Client: Which surface of the target does this minibinder cover?

Consultant: A mostly helical face of the acyl carrier protein from Burkholderiales, where hydrophobic side chains lie among acidic ones. All the structures and binding outcomes we discuss are computed, and none is measured.

Client: Here is the target sequence: MEYQTRVIQLVTEALQTAKTVTPSKLLVEELGFDSIGLLELMASVEDEFDMIVTLDEARAIRSVQQLIDAVRRHLATLVAPQAAGGAHVFAG

And the 71-residue starting binder: MSRAERIFLRVLDYIAEKGFPPLFNPGFIRELYKRIEFLVDDGFSDDEIMEIMKKFVDRRYAIFVRREARQ

Predicted structure:
């Protein structure tokens, strides 16, 4: 759950101008990311979560929710092969 | 040579000068070029693109170092 807040923070910091970032927002059409902004955002996510995002993957990420989902999938591979949907099972 | 190729060579020189040779793998090299082309299409200056690519390279190397440290 904290990772969702961190992703939203990273998106907000990358924009500097948008005040409301919600999971449903489209990165390009609604939040106004250009190519530099998108790549800087992906770089920030990679650094924060120690993950690798290729350009093709970055271009496929259209919404904030999809970015959150990509981070969730990465974090799930670090903890266990089990689905991240069981987050309520773990305290930590 | 094309604008993207010129910038690409500058980025490779940067990687070499910084001492990041582990980033000289074919997958990463292809990724560099694709990102440069993506930025060139949006009308940024060469220097703007170089600054973005230097940051990208630095960040990917930092990830590499962190992962190597875990071994």
């Amino acid at each position: 759950m904290e990772y969702q807040t961190r992703v939203i923070q990273l998106v907000t910091e990358a924009l500097q101008t948008a005040k409301t970032v919600t999971p449903s927002k489209l990165l390009v059409e609604e939040l106004g990311f250009d190519s530099i902004g998108l790549l800087e955002l992906m770089a920030s996510v990679e650094d924060e979560f120690d993950m690798i995002v290729t350009l093709d993957e970055a271009r496929a990420i259209r919404s904030v929710q999809q970015l959150i989902d990509a981070v969730r999938r990465h974090l799930a591979t670090l903890v266990a092969p089990q689905a991240a949907g069981g987050a309520h099972v773990f305290a930590g | 040579m094309s604008r993207a190729e010129r910038i690409f060579l500058r980025v490779l020189d940067y990687i070499a000068e910084k001492g990041f040779p582990p980033l000289f793998n074919p997958g990463f090299i292809r990724e560099l070029y694709k990102r440069i082309e993506f930025l060139v299409d949006d009308g940024f200056s060469d220097d703007e693109i170089m600054e973005i690519m230097k940051k990208f390279v630095d960040r990917r190397y930092a990830i590499f170092v962190r992962r190597e440290a875990r071994q």

The first candidate is Phe38Gln, in the binder's second helix. The phenylalanine rests against target Ser35, Leu39 and Leu55. What happens?

Consultant: It is far less likely to bind, by the model, and no reliable bound arrangement emerges. A polar amide probably cannot replace an aromatic ring against two leucines.

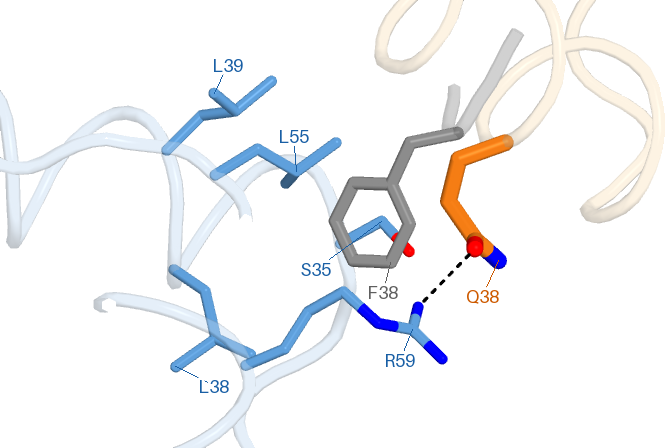
Phe38Gln near target Ser35, Leu39 and Leu55, with the old side chain gray, the new one orange and target residues blue. The close-ups each come from a single predicted structure, whose polar contacts are dashed; some don't hold up in repeat predictions, and the text doesn't count them.

Client: What about Arg35Lys + Ile63Thr? Binder Arg35 hydrogen-bonds to the backbone of target Val53 and touches target Leu55, while Ile63, in the binder's third helix, meets target Ile52.

Consultant: The pair is expected to hurt badly, and the binder's placement becomes uncertain. Lysine may miss the backbone bond, and threonine offers less hydrophobic surface, but their effects cannot be separated.

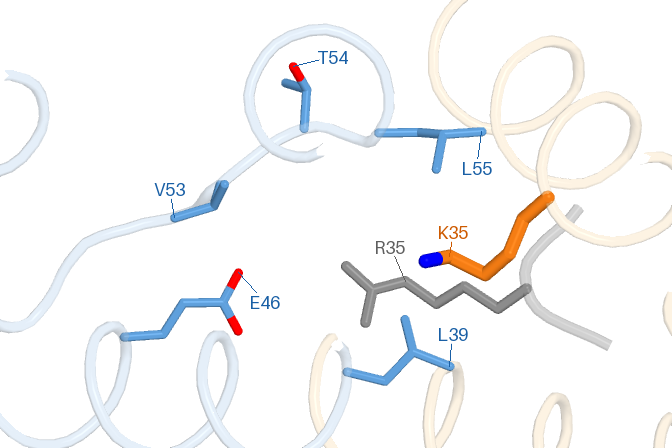
Arg35Lys beside target Val53, Thr54 and Leu55.

Client: And Arg60Asn + Ile63Val? Both original residues touch target Ile52. Binder Arg60 also forms a salt bridge with target Glu46 and a hydrogen bond to the backbone of target Val53.

Consultant: That is a much poorer predicted binder, with no dependable complex. Asparagine lacks arginine's reach and charge, a plausible cause, though the smaller valine could contribute.

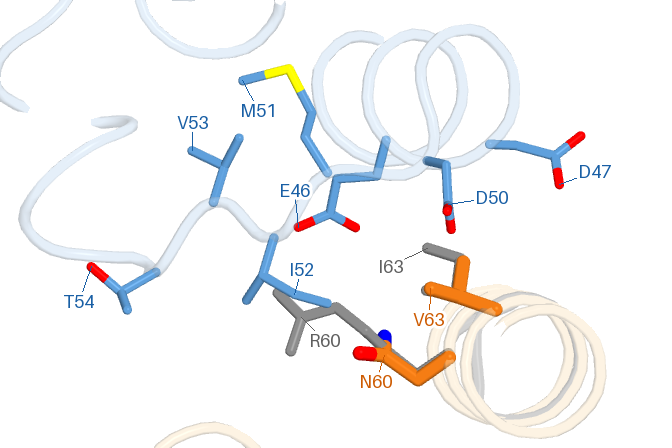
Arg60Asn + Ile63Val overlaid on the earlier pose, near target Glu46, Ile52 and Val53.

Client: Arg59Met + Arg60Asp changes that same arginine and its neighbor, which leans on target Ala43.

Consultant: Predicted binding falls sharply, and the model settles on no clear placement. Aspartate would face target Glu46 with a like charge, so repulsion is a reasonable guess. Methionine's share is unknown.

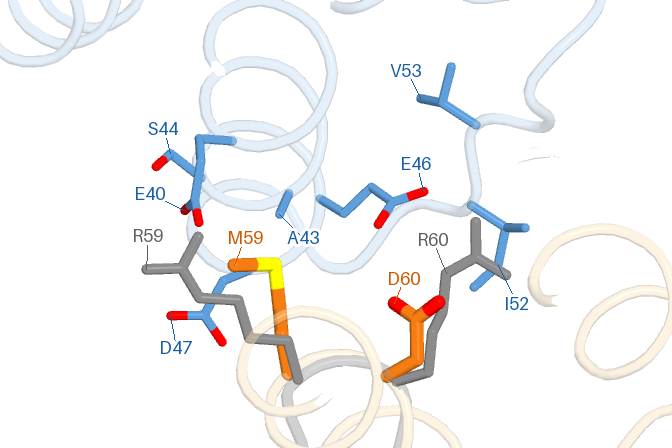
Arg59Met + Arg60Asp overlaid on the earlier pose, near target Ala43, Glu46 and Asp47.

Client: Suppose the pair is Arg59Met + Arg66Val, altering the contact with target Ala43 and a salt bridge to target Asp50?

Consultant: This too is far less likely to bind, by the model. There are no trustworthy contacts to read, but removing two positive charges probably suits this acidic surface poorly.

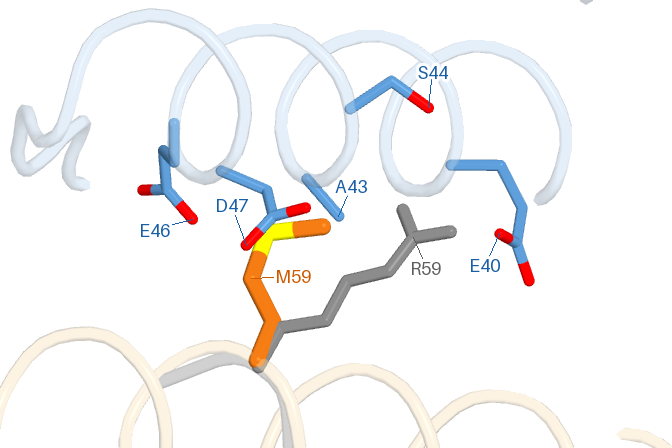
Arg59Met overlaid on the earlier pose, near target Glu40, Ala43 and Asp47.

Client: How does Lys34Val + Arg59Lys fare? Binder Lys34 pairs with target Asp56, and binder Arg59 touches target Ala43.

Consultant: It makes a far poorer predicted binder, without a convincing docked position. Lysine preserves the charge at 59, so I suspect the missing bridge to target Asp56, though neither mutation is isolated.

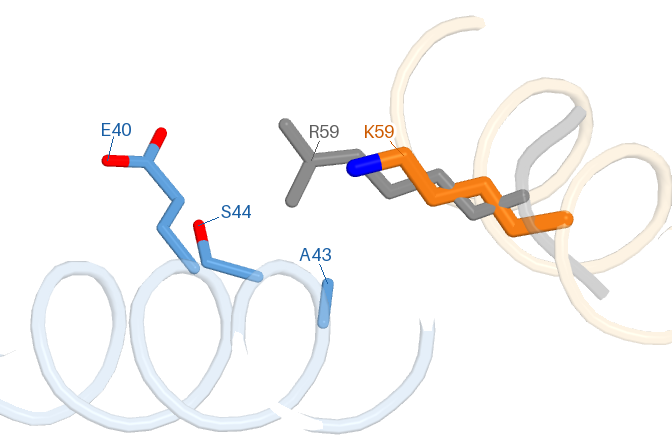
Arg59Lys beside target Glu40, Ala43 and Ser44.

Client: Take Leu39Tyr + Arg66Phe. The binder's Leu39 sits against the target's Ser35 and Leu39, and binder Arg66 bridges to target Asp50.

Consultant: Together they are expected to hurt greatly, leaving the complex unresolved. Tyrosine may crowd the leucine's space, and phenylalanine cannot form a salt bridge. The starting sequence remains the working design.

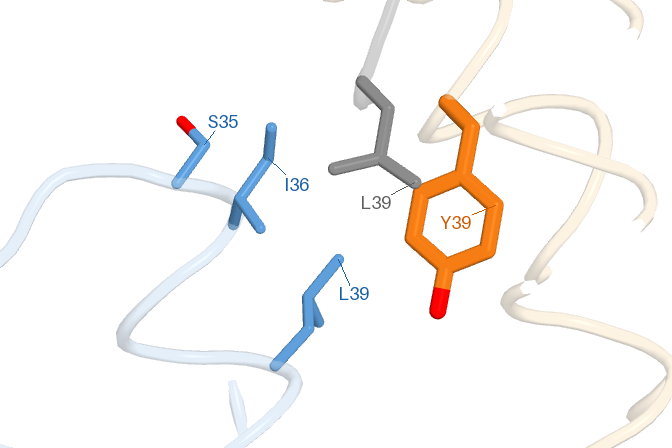
Leu39Tyr beside target Ser35, Ile36 and Leu39.

Client: What of Ile52Gln, in the binder's third helix? The isoleucine lies against target Ile36 and Glu40.

Consultant: This candidate is far more likely to bind, by the model, and becomes the working design. Glutamine keeps both contacts and adds a hydrogen bond to target Glu40. Binder Lys55 now bridges to that glutamate too, and binder Phe44 reaches target Asp34, although binder Glu31 and Arg60 lose packing against target Leu55 and Ile52, respectively. An amide probably suits a partly covered carboxylate better than a hydrocarbon does.

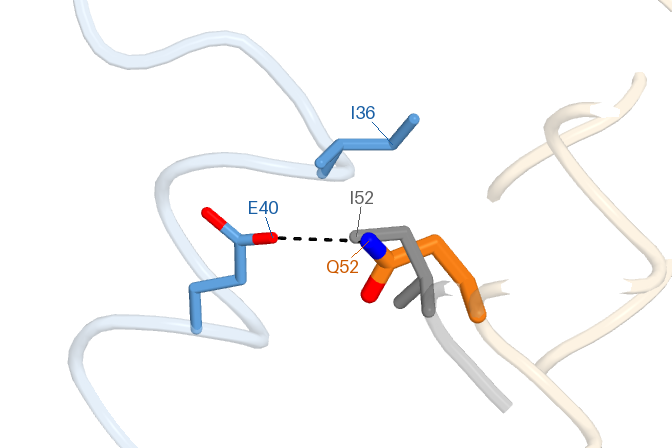
Ile52Gln beside target Ile36 and Glu40.

Client: On that background, Arg35Asn? The arginine bonds to the backbone of target Val53 and lies along target Leu55.

Consultant: It is a poorer predicted binder. Asparagine only grazes target Leu39 and Leu55, and is apparently too short to make the backbone bond.

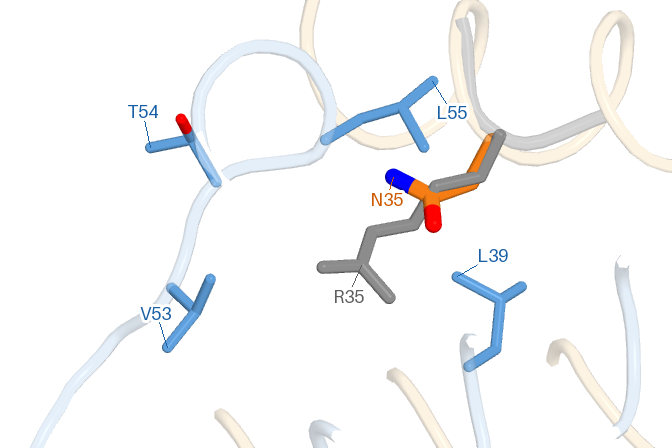
Arg35Asn beside target Leu39, Val53 and Leu55.

Client: Consider Phe38Trp + Gln52Met. Binder Phe38 now touches target Ser35, Leu38, Leu39, Leu55 and Arg59, while the glutamine meets target Ile36 and bonds to target Glu40.

Consultant: The model expects these to hurt a great deal. Tryptophan keeps most of the ring's partners, and methionine touches target Ile36, Leu39 and Glu40 without the hydrogen bond. Binder Asp42 also loses its bond to the backbone of target Ser35. The bulkier ring, the missing amide or both could be responsible.

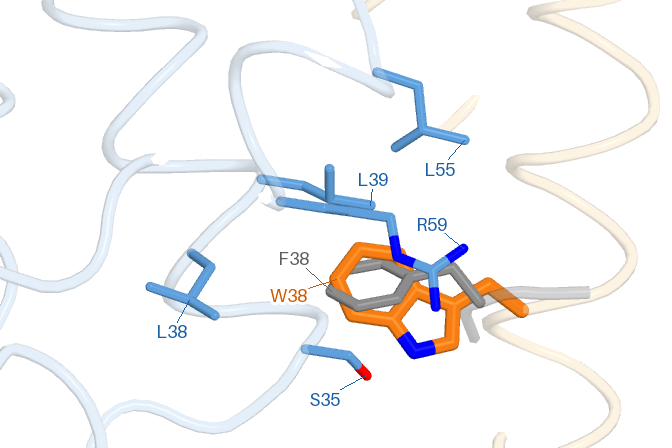
Phe38Trp among target Ser35, Leu38, Leu39, Leu55 and Arg59.

Client: And Phe38Glu alone, at that same leucine-rich patch?

Consultant: Binding becomes much less likely, by the model, which finds no credible complex. Despite target Arg59 nearby, burying a charge among leucines is probably too costly.

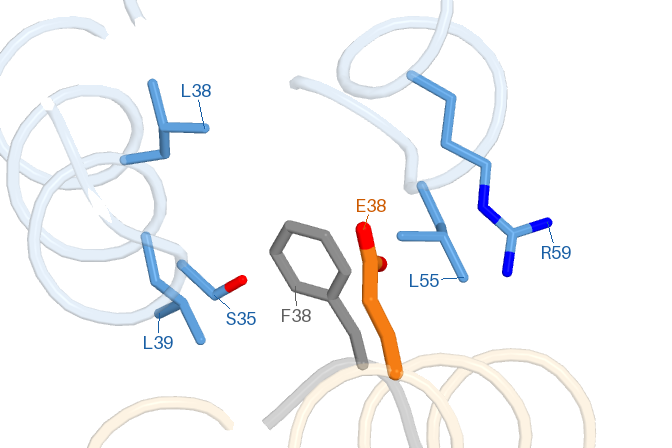
Phe38Glu among target Leu38, Leu39, Leu55 and Arg59.

Client: What does Arg59Leu do, where the binder's arginine rests on target Ala43?

Consultant: Predicted binding is about the same, so the working design keeps arginine. Leucine touches target Ala43, Glu46 and Asp47. Binder Arg67 gains a bridge to target Asp50, while binder Asp42 loses its backbone bond to target Ser35. Nonpolar contact seems sufficient at binder position 59.

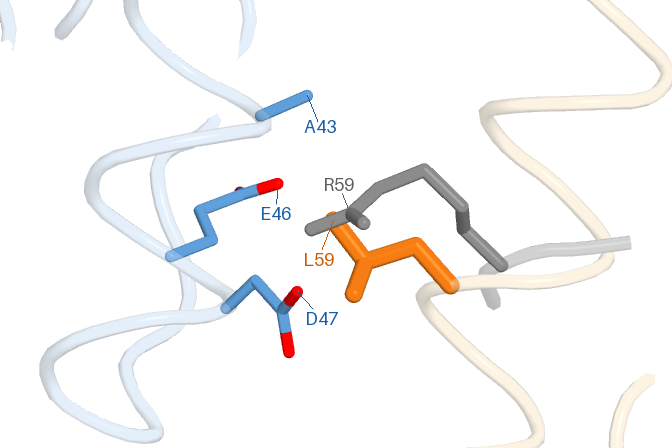
Arg59Leu beside target Ala43, Glu46 and Asp47.

Client: Next door, Arg60Phe replaces the arginine that pairs with target Glu46 and bonds to the backbone of target Val53.

Consultant: A much poorer predicted binder results. The ring lies against target Ile52 and Phe90 and makes neither polar interaction. Hydrophobic contact apparently cannot substitute here, which fits the earlier pairs that remove this arginine.

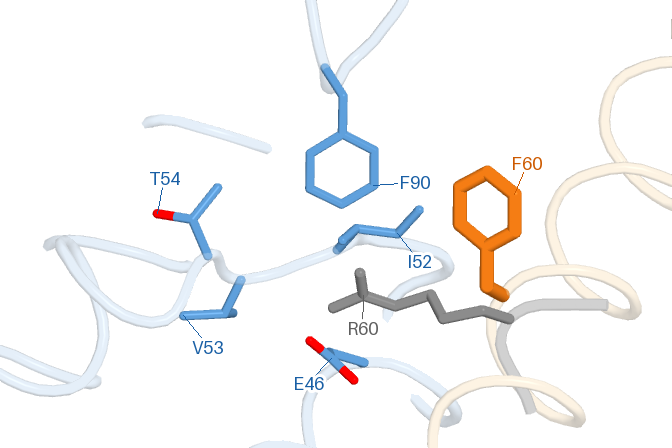
Arg60Phe beside target Glu46, Ile52, Val53 and Phe90.

Client: How about Phe44Lys + Ile63Tyr? Phe44, in a binder loop, touches target Asp34 and Ile36, and binder Ile63 meets target Ile52.

Consultant: The pair is expected to help, and both join Gln52 in the working design. Lysine bridges to target Asp34 while still touching target Ile36, and tyrosine spans target Asp50 and Ile52. Binder Arg59 gains a bridge to target Asp47, and binder Arg60 again touches target Ile52. Against that, binder Asp42 sits near the like-charged target Asp34, and binder Gln52 loses packing against target Glu40, though their hydrogen bond remains. Charge pairing and broader coverage may both contribute, so neither mutation takes sole credit.

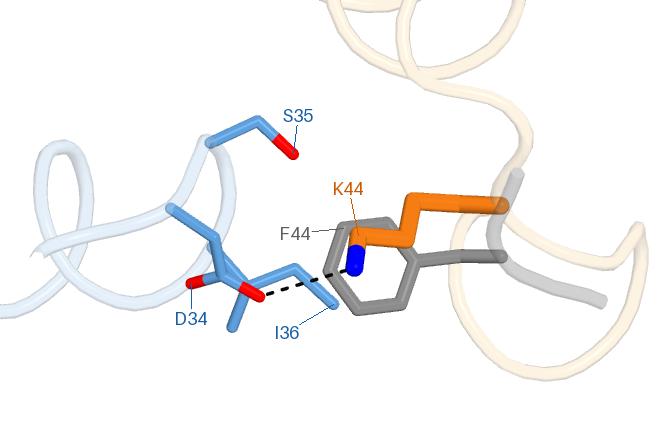
Phe44Lys beside target Asp34, Ser35 and Ile36.

Client: Then Phe38Met + Arg70Lys? Here the ring contacts target Ser35, Leu39, Leu55 and Arg59, and binder Arg70 bridges to target Asp50.

Consultant: That candidate is less likely to bind, by the model. Methionine keeps those partners except target Ser35, and lysine scarcely reaches target Asp50. Either loss might explain the decline.

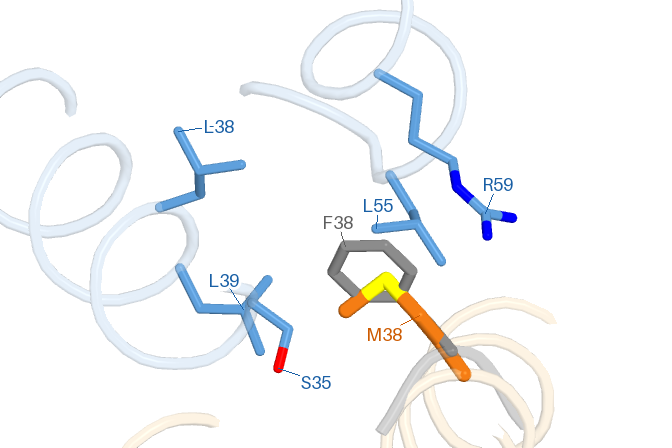
Phe38Met among target Ser35, Leu39, Leu55 and Arg59.

Client: Arg30Glu reverses a charge in the binder's second helix, at a residue with no consistent target contact.

Consultant: The prediction is essentially unchanged, and the mutation is not kept. Glutamate makes no lasting contact either, presumably because this position lies outside the interface.

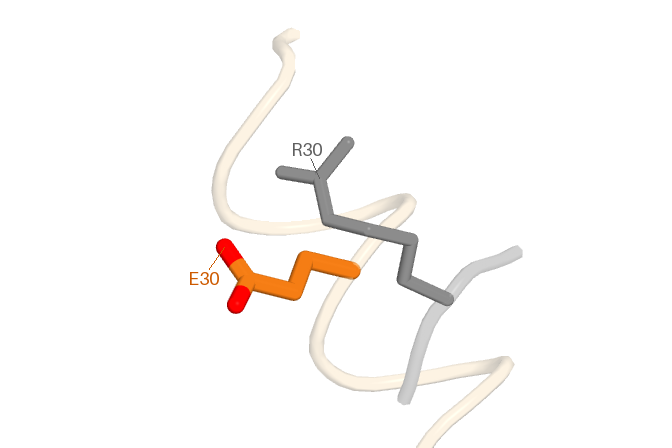
Arg30Glu, with no target residue near enough to draw.

Client: And Phe38Leu, replacing the ring against target Ser35, Leu39, Leu55 and Arg59?

Consultant: It is expected to hurt severely. Leucine retains only the two target leucines. Binder Leu39 also loses target Ile36, and binder Asp42 its backbone bond to target Ser35. Hydrophobicity alone seems insufficient, and the ring's size and shape probably matter.

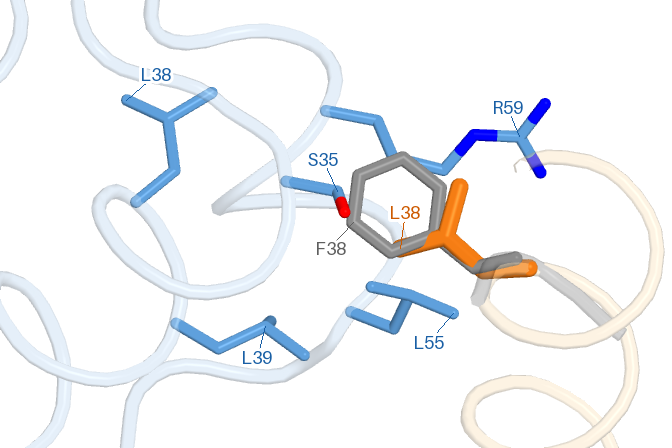
Phe38Leu among target Ser35, Leu39, Leu55 and Arg59.

Client: Which design comes out best overall?

Consultant: The one carrying Phe44Lys + Ile52Gln + Ile63Tyr, a far better predicted binder than the start, with a confidently modelled interface. Its sequence is: MSRAERIFLRVLDYIAEKGFPPLFNPGFIRELYKRIEFLVDDGKSDDEIMEQMKKFVDRRYAYFVRREARQ

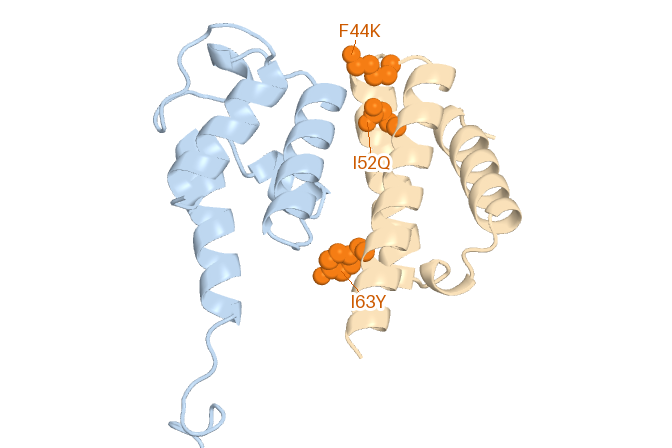
The final complex, with the target pale blue, the binder pale orange and side chains that differ from the start as orange spheres.

Client: So what does this target want from a binder?

Consultant: The predictions favor a fitted hydrophobic center surrounded by hydrogen-bond donors and positive charges. On the binder, that means phenylalanine at 38 against the target's leucines, long arginines at 35 and 60 for the backbone of target Val53 and for target Glu46, and glutamine at 52 for target Glu40. Lysine at 44 and tyrosine at 63 are favored as a pair. Binder Lys34, Leu39, Arg66 and Arg70 seem worth keeping, though that evidence comes only from paired mutations, while position 59 tolerates leucine and position 30 glutamate. By the model, the things to avoid are polar, charged or smaller side chains at 38, a short one at 35, and the loss of the positive charge facing target Glu46.